# A minibinder against the putative methyltransferase YcgJ

Our target was the bacterial putative methyltransferase YcgJ.

Target sequence: MDYTEINSKTIDRWIENGWEWGIPISHEQFSDALNGKWSMLLTPTKPVPKEWYPDLKGRKVLGLASGGGQQMPIFSALGAECTVLDYSEKQIMSDLSVADREGYEIHAIRADMTKPLPFDNDSFDLIFHPVSNSYIEDVMHVWNECYRILKKGGRLMAGLDNGINYLFDEDETVIKHRLPFNPLKEPELIESLEKEDCGIQFSHTLEEQIRGQLKAGFKLLDLYEDTNGSGFLHDHGVPTFWATLTEK

Starting binder: SVQERLERAFAVYNELMREMRRVRREAAESGEPDAAEEVAAIDELMQHVFRLHMDYVEAILAEEQ

Predicted structure:
């Protein structure tokens, strides 16, 4: 079984068990967004600054690995034409369900983002890509495809792991692993991940995540750091995530 | 092309869902004693349509890979 299929099934099991990032927004939250009360997350704790968003009315937005009925409904409430791509069956079903509940149209695609994306060049004004690259080995493909499918002047909002979490198992006070963390190259790591039902996860460096976007042709406009929201690293102010705003 | 097939799939799905929502609304507003059961049956059918649509989109992509 391909590791991306393993990860898709892992996410579906997490959703069945109440995974926080698989709980769709409520009707009240959608109504709030229609009335100008909204925020979205690329990373676990910090809302994306409002100044990062262009005027969204009539704009084409792709939610890349952004399923679950959490972000696409808000973009739709703001007047965007929304497409979502996610490999999790349950995440896509949630987007279809919320769109039906609230009466908006959505283009929802269950697909593996490590394959060529099924969109023409220069198709989108904005890509919203929350933290998800830890589930794929090769992030450079994602950056190249995002660049290709964005219109000139289009923006990529990406949430990124910074690799620090992959130094640790559950005990964040003991460095357990070396970076890069890659279970396909060190198969003994798979046994540890299977015990905790973590799927197949990868660490990525600053060079892969941020420099990779520059190499794809993007200009970096802004960034911020974020933490896990709880635990020893968070309590000590250790950033474990970045968010970037880049432009074609 | 893949893009044309996807656009056709989205258009068919959106039109079907519009009609199903209309029928659901009429059932909910009917005043009949079995209105709740009819609405529940329509909701169950909509879940099947969600899955069929998702599978069809995936099948289009699989043919091009």
């Amino acid at each position: 079984m391909d590791y991306t299929e393993i990860n898709s099934k892992t996410i579906d099991r997490w959703i069945e068990n109440g995974w926080e990032w698989g709980i769709p927004i409520s009707h009240e939250q959608f109504s709030d967004a229609l009335n100008g009360k909204w925020s979205m997350l690329l990373t676990p704790t910090k809302p994306v600054p409002k100044e990062w968003y262009p005027d969204l009315k009539g704009r084409k937005v792709l939610g890349l690995a952004s399923g679950g009925g959490q972000q696409m409904p808000i973009f739709s409430a703001l007047g965007a034409e929304c497409t979502v791509l996610d490999y999790s069956e349950k995440q896509i079903m949630s987007d279809l369900s919320v769109a039906d509940r609230e009466g908006y149209e959505i283009h929802a695609i269950r697909a593996d983002m490590t394959k060529p994306l099924p969109f023409d060049n220069d198709s989108f004004d904005l890509i919203f890509h929350p933290v998800s690259n830890s589930y794929i080995e090769d992030v450079m493909h994602v950056w190249n495809e995002c660049y290709r499918i964005l219109k000139k002047g289009g923006r990529l909002m990406a949430g990124l792991d910074n690799g620090i979490n992959y130094l640790f198992d559950e005990d964040e006070t003991v460095i357990k692993h070396r970076l890069p963390f890659n279970p396909l190259k060190e198969p003994e790591l798979i046994e540890s991940l299977e015990k905790e039902d973590c799927g197949i996860q990868f660490s990525h460096t600053l060079e892969e995540q941020i420099r990779g976007q520059l190499k794809a042709g993007f200009k970096l406009l802004d960034l911020y750091e974020d933490t896990n929201g709880s635990g020893f690293l968070h309590d000590h102010g250790v950033p474990t995530f970045w968010a970037t705003l880049t432009e074609k | 092309s893949v893009q044309e097939r996807l656009e056709r799939a989205f258009a068919v799905y959106n039109e079907l869902m519009r009609e199903m929502r209309r029928v659901r609304r009429e059932a909910a507003e009917s005043g009949e004693p079995d209105a709740a059961e009819e609405v529940a049956a329509i909701d169950e059918l909509m879940q099947h349509v969600f899955r069929l649509h998702m599978d069809y989109v995936e099948a289009i992509l699989a043919e091009e890979q």

Every structure and outcome here was predicted by computer, and none was measured in an experiment.

## The first helix against target residues D100 to I109

The first trial made two replacements in the binder, R18Y and R21A. R18 had formed a salt bridge with target E105, and R21 another with target D100. Together, the changes were expected to hurt badly, and the starting design remained our baseline. The variant could not be placed reliably on the target, perhaps because both acidic residues had lost their positive partners.

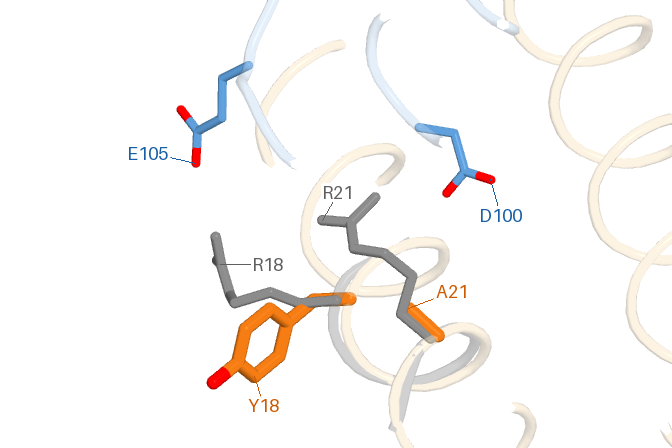
R18Y and R21A overlaid on the baseline's pose, with old side chains in gray, new ones in orange, and target D100 and E105 in blue. Dashes in these pictures mark polar contacts in a single prediction; a bond that most other predictions lack is treated as absent in the text.

Next came F10Q and Q65W. F10 had rested against target H107 and I109, while Q65 only grazed target K115. This pair was expected to hurt severely and was dropped. Q10 hydrogen-bonded to the target backbone at I106 and A108, and W65 lay against target K115 and P116. Those gains may not have repaid the lost hydrophobic contact with I109 and some lost packing along the binder's second helix.

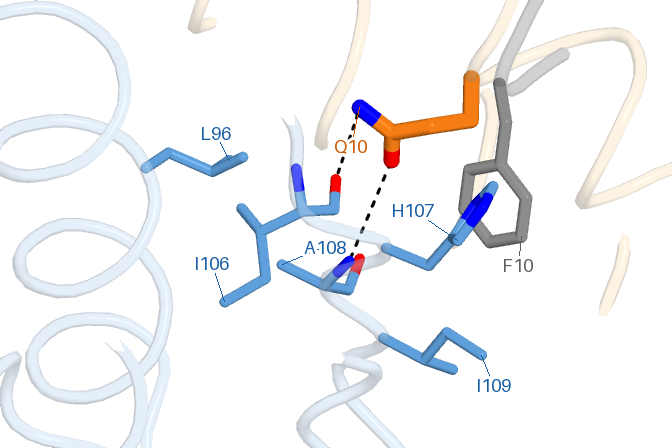
F10Q beside target L96, I106, H107, A108 and I109.

## The target helix around M93 and its neighbors

Trial three tested M54I, where the methionine had touched target E89, I92, M93 and R110. The replacement was expected to help, and it entered the baseline. Isoleucine traded E89 for target L96 and kept the other contacts, while binder R51 left its salt bridge with E89 to lean on M93. The branched side chain probably fitted this hydrophobic patch more snugly.

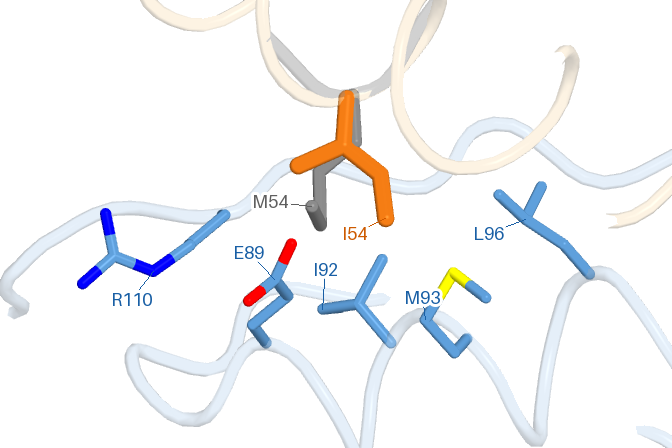
M54I among target E89, I92, M93, L96 and R110.

Trial four changed that isoleucine again, pairing I54L with M46L, whose methionine had lain against target D100. Little difference was expected, so the baseline stood. L54 kept target I92, M93 and L96 but lost R110, and L46 scarcely reached D100. Binder R51 regained its bridge to target E89. The patch seemed to accept either branched side chain.

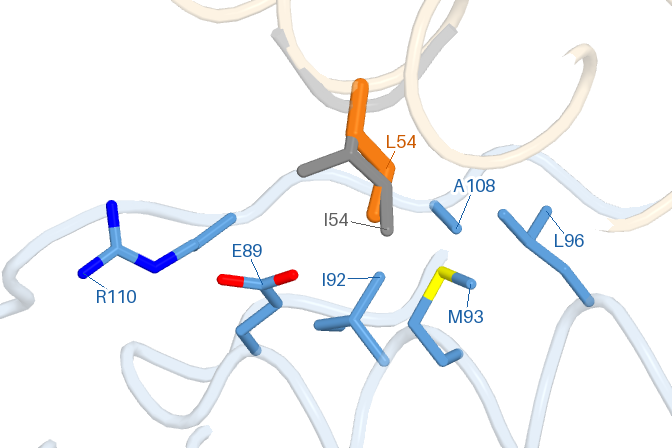
I54L with target E89, I92, M93, L96, A108 and R110.

Trial five combined F10H, M17D, R21H and Q65R. F10 had covered target H107 and I109, M17 and R21 had both met target D100, and Q65 had brushed target P116. The set was expected to hurt greatly and was discarded. No dependable bound arrangement emerged. Putting an acid beside D100 while removing its arginine partner plausibly caused repulsion, though no single replacement could be blamed.

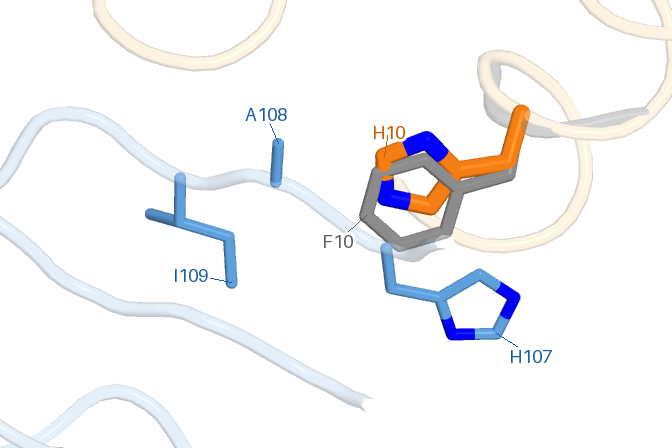
F10H overlaid on the baseline's pose, near target H107, A108 and I109.

Then came Q3D, Y13H, F50L and E58L. Q3 had hydrogen-bonded to the backbone of target P118, Y13 had touched target L96, F50 had spanned target M93, L96, S97 and D100, and E58 had formed a salt bridge with target R110. Expected to hurt heavily, this combination was also left behind. Its position on the target was uncertain, possibly because contacts along so much of the interface were disturbed at once.

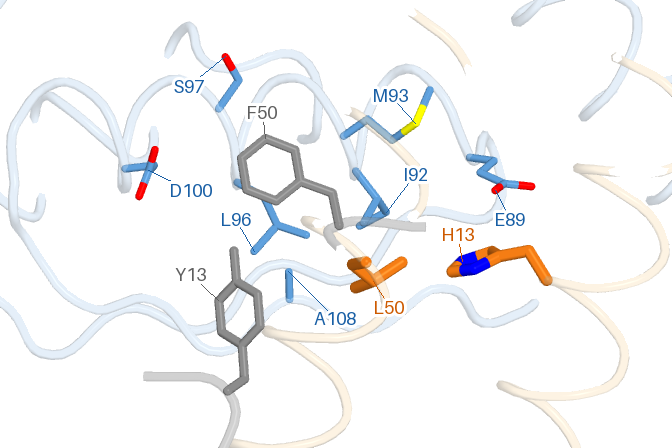
F50L and Y13H amid target residues including M93, L96, S97 and D100.

## Target D100, R110 and the surface between them

Trial seven made one replacement, M46F, at the methionine beside target D100. It was expected neither to help nor to hurt, and methionine stayed. The ring simply took over the same contact. Presumably one nonpolar group offered the aspartate no more than another.

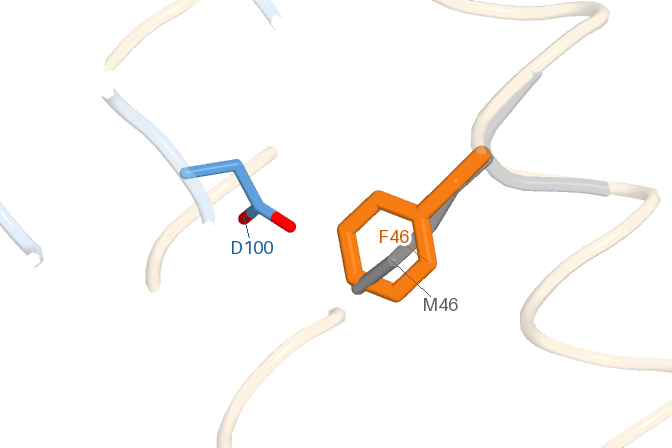
M46F next to target D100.

In trial eight, E58Q removed the charge from the binder's salt-bridge partner for target R110. Predicted binding was about the same, and the baseline kept E58. Glutamine still lay against R110; elsewhere, binder R51 bridged to target E89 and binder M46 slipped off target D100. The negative charge at position 58 appeared dispensable.

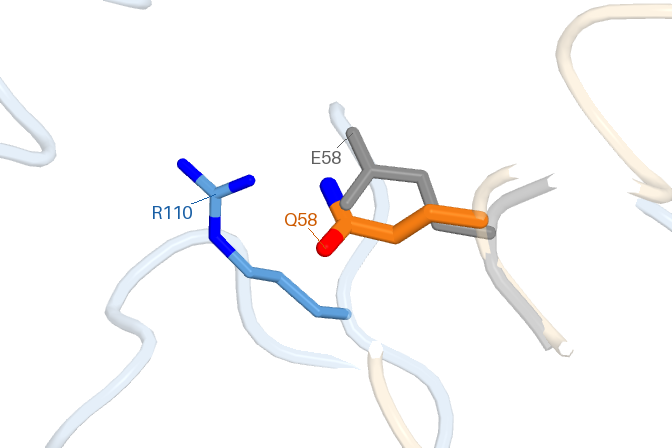
E58Q alongside target R110.

Trial nine brought F50M and L61V. F50 had stretched across target M93, L96, S97 and D100, and L61 had sat against target P118. These replacements were expected to help, and both joined I54 in the baseline. Each new residue kept the same partners, while binder E58 settled against target R110 and binder M46 eased away from D100. Flexible methionine may have followed the target helix better, but the contacts gave no clear explanation.

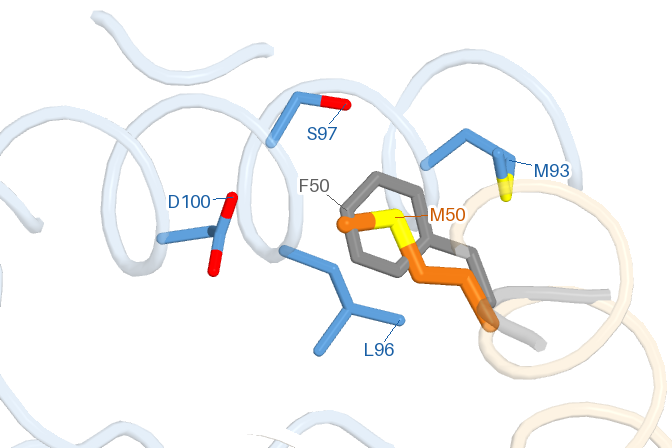
F50M across target M93, L96, S97 and D100.

## The target strand and the loop around P118

Trial ten introduced Q3Y, E58W, V61Q and Q65W. Q3 and Q65 had only skimmed the target loop between K115 and D120, E58 had paired with target R110, and V61 had touched target P118. The expected effect was roughly neutral, and none was kept. On the target, Y3 now met P118 and F119, W58 met Y87, R110 and A111, and W65 met K115. Q61 hydrogen-bonded to the R110 backbone. These additions may merely have offset the lost salt bridge and valine contact.

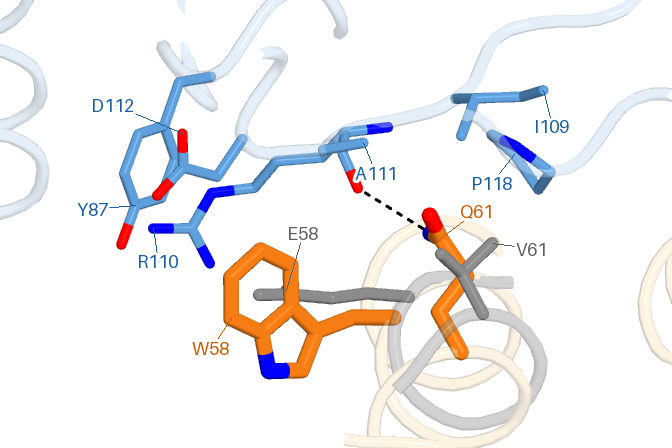
E58W and V61Q with target Y87, I109, R110, A111, D112 and P118.

Q3I and E7L followed. Q3 had hovered near target P118, F119 and D120, and E7 had no consistent partner. No real change in binding was expected, leaving the baseline intact. I3 rested on F119 and D120, while L7 just brushed target H107. Extra hydrophobic surface at this edge apparently bought little.

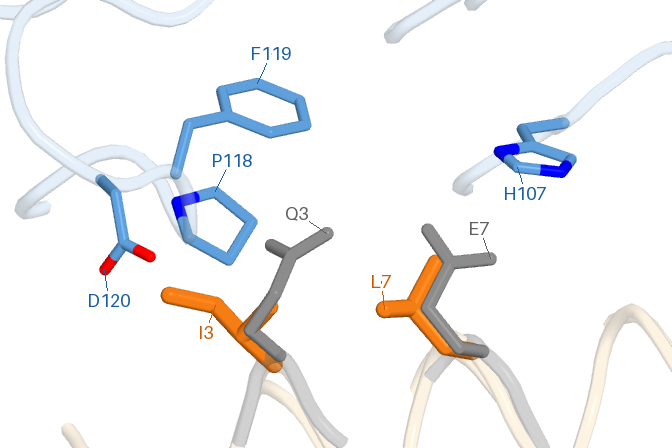
Q3I and E7L near target H107, P118, F119 and D120.

Trial twelve paired F10Y with R51K. F10 had contacted target H107 and I109, and R51 had leaned on target M93. The pair was expected to leave binding much as it was, and was not adopted. Y10 held H107 but lost I109, and K51 formed a salt bridge with target E89. Keeping a six-membered aromatic ring at position 10 may have been enough, or a loss and a gain may have cancelled.

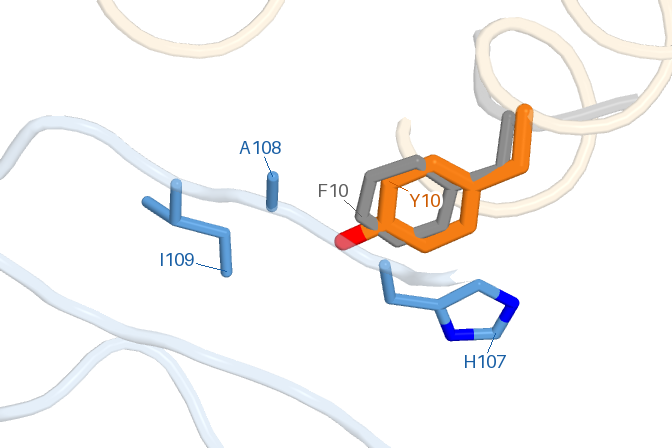
F10Y beside target H107, A108 and I109.

## The second helix and its flanks

Trial thirteen combined E7Q, R25A, M46K and E58Q. E7 and R25 had lacked lasting target contacts, M46 had only just reached target D100, and E58 had bridged to target R110. This set was expected to help, and all four replacements entered the baseline. K46 made a salt bridge with D100, and Q58 hydrogen-bonded to R110. Q7 grazed target H107, and A25 found no partner. Since E58Q alone had been neutral in an earlier baseline, the new charge pair was a plausible cause, although M46K was never tested alone.

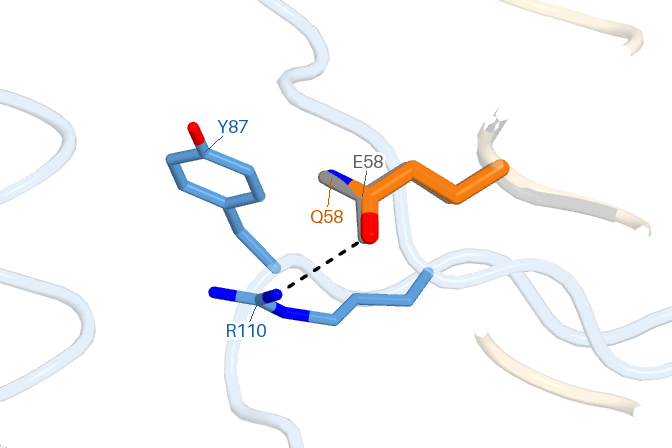
E58Q with target Y87 and R110.

The next trial made Y13H, Q47L, L52E and E64A. Y13 had lain against target L96, Q47 had lightly touched target M93 and S97, and the other two had no regular partners. The changes were expected to make little difference and were not retained. H13 drew back from L96, L47 remained marginal, and E52 and A64 stayed unengaged. Binder Q3 also lost target D120. These positions seemed fairly tolerant, suggesting that Y13H alone had not caused the result in trial six.

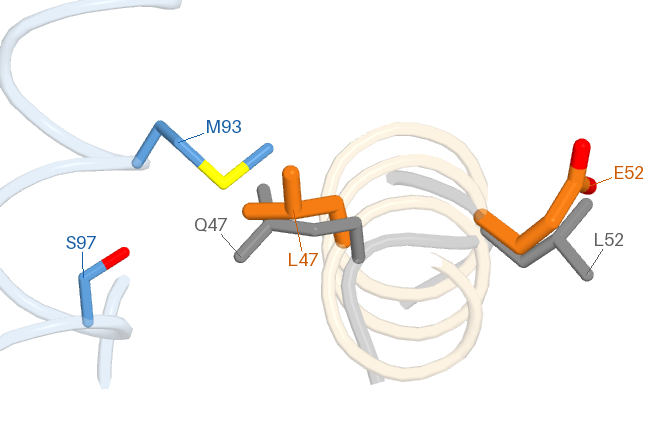
Q47L and L52E, shown with target M93 and S97.

Trial fifteen brought L6I, I54F, Q58M and V61K. L6 had grazed target P118, V61 had rested on it, I54 had nestled among target I92, M93, L96 and R110, and Q58 had hydrogen-bonded to R110. The combination was expected to hurt, so the baseline held. F54 touched target E89 in place of L96, and M58 kept R110 without the hydrogen bond. I6 and K61 met target I109, which binder F10 lost, and binder Q3 lost its hydrogen bond to P118. The bulkier ring may have shifted the binder, but its effect was not isolated.

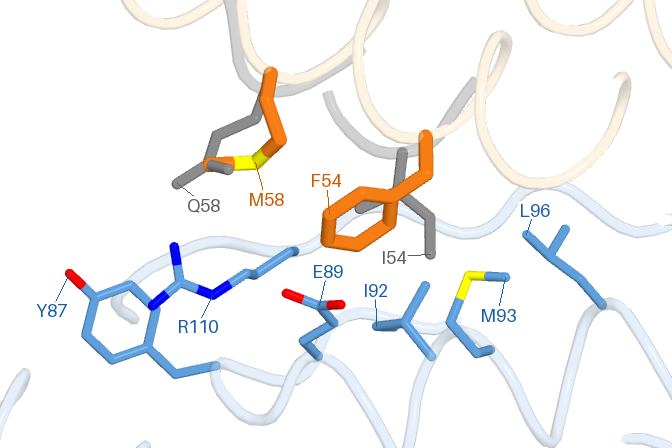
I54F and Q58M among target Y87, E89, I92, M93, L96 and R110.

## The whole interface

The best design was the baseline from trial thirteen, carrying E7Q, R25A, M46K, F50M, M54I, E58Q and L61V. Relative to the start, these replacements together were expected to help greatly, and the interface was predicted with confidence.

Final binder: SVQERLQRAFAVYNELMREMRRVRAEAAESGEPDAAEEVAAIDELKQHVMRLHIDYVQAIVAEEQ

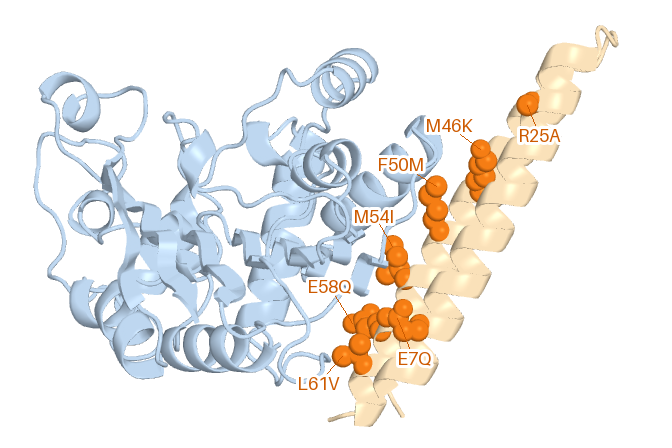
The final complex, with the target in pale blue, the binder in pale orange, and side chains that differ from the start as orange spheres.

So what did this target want? The predictions favored nonpolar side chains against target I92, M93 and L96, with isoleucine at binder position 54 as the clearest case and leucine apparently tolerated. Methionine at 50 was favored together with valine at 61, which met target P118. They also favored phenylalanine or tyrosine at binder position 10, over the target strand around H107.

Around those contacts, the favored design offered positive charges to target D100 and E105, through arginines at 18 and 21 and lysine at 46. Either glutamine or glutamate at 58 suited target R110. Larger or greasier residues at the binder's ends brought no evident predicted gain. The combinations to avoid, by these predictions, were those that stripped the arginines, put an acid beside target D100, placed glutamine or histidine at binder position 10, or crowded position 54 with an aromatic ring.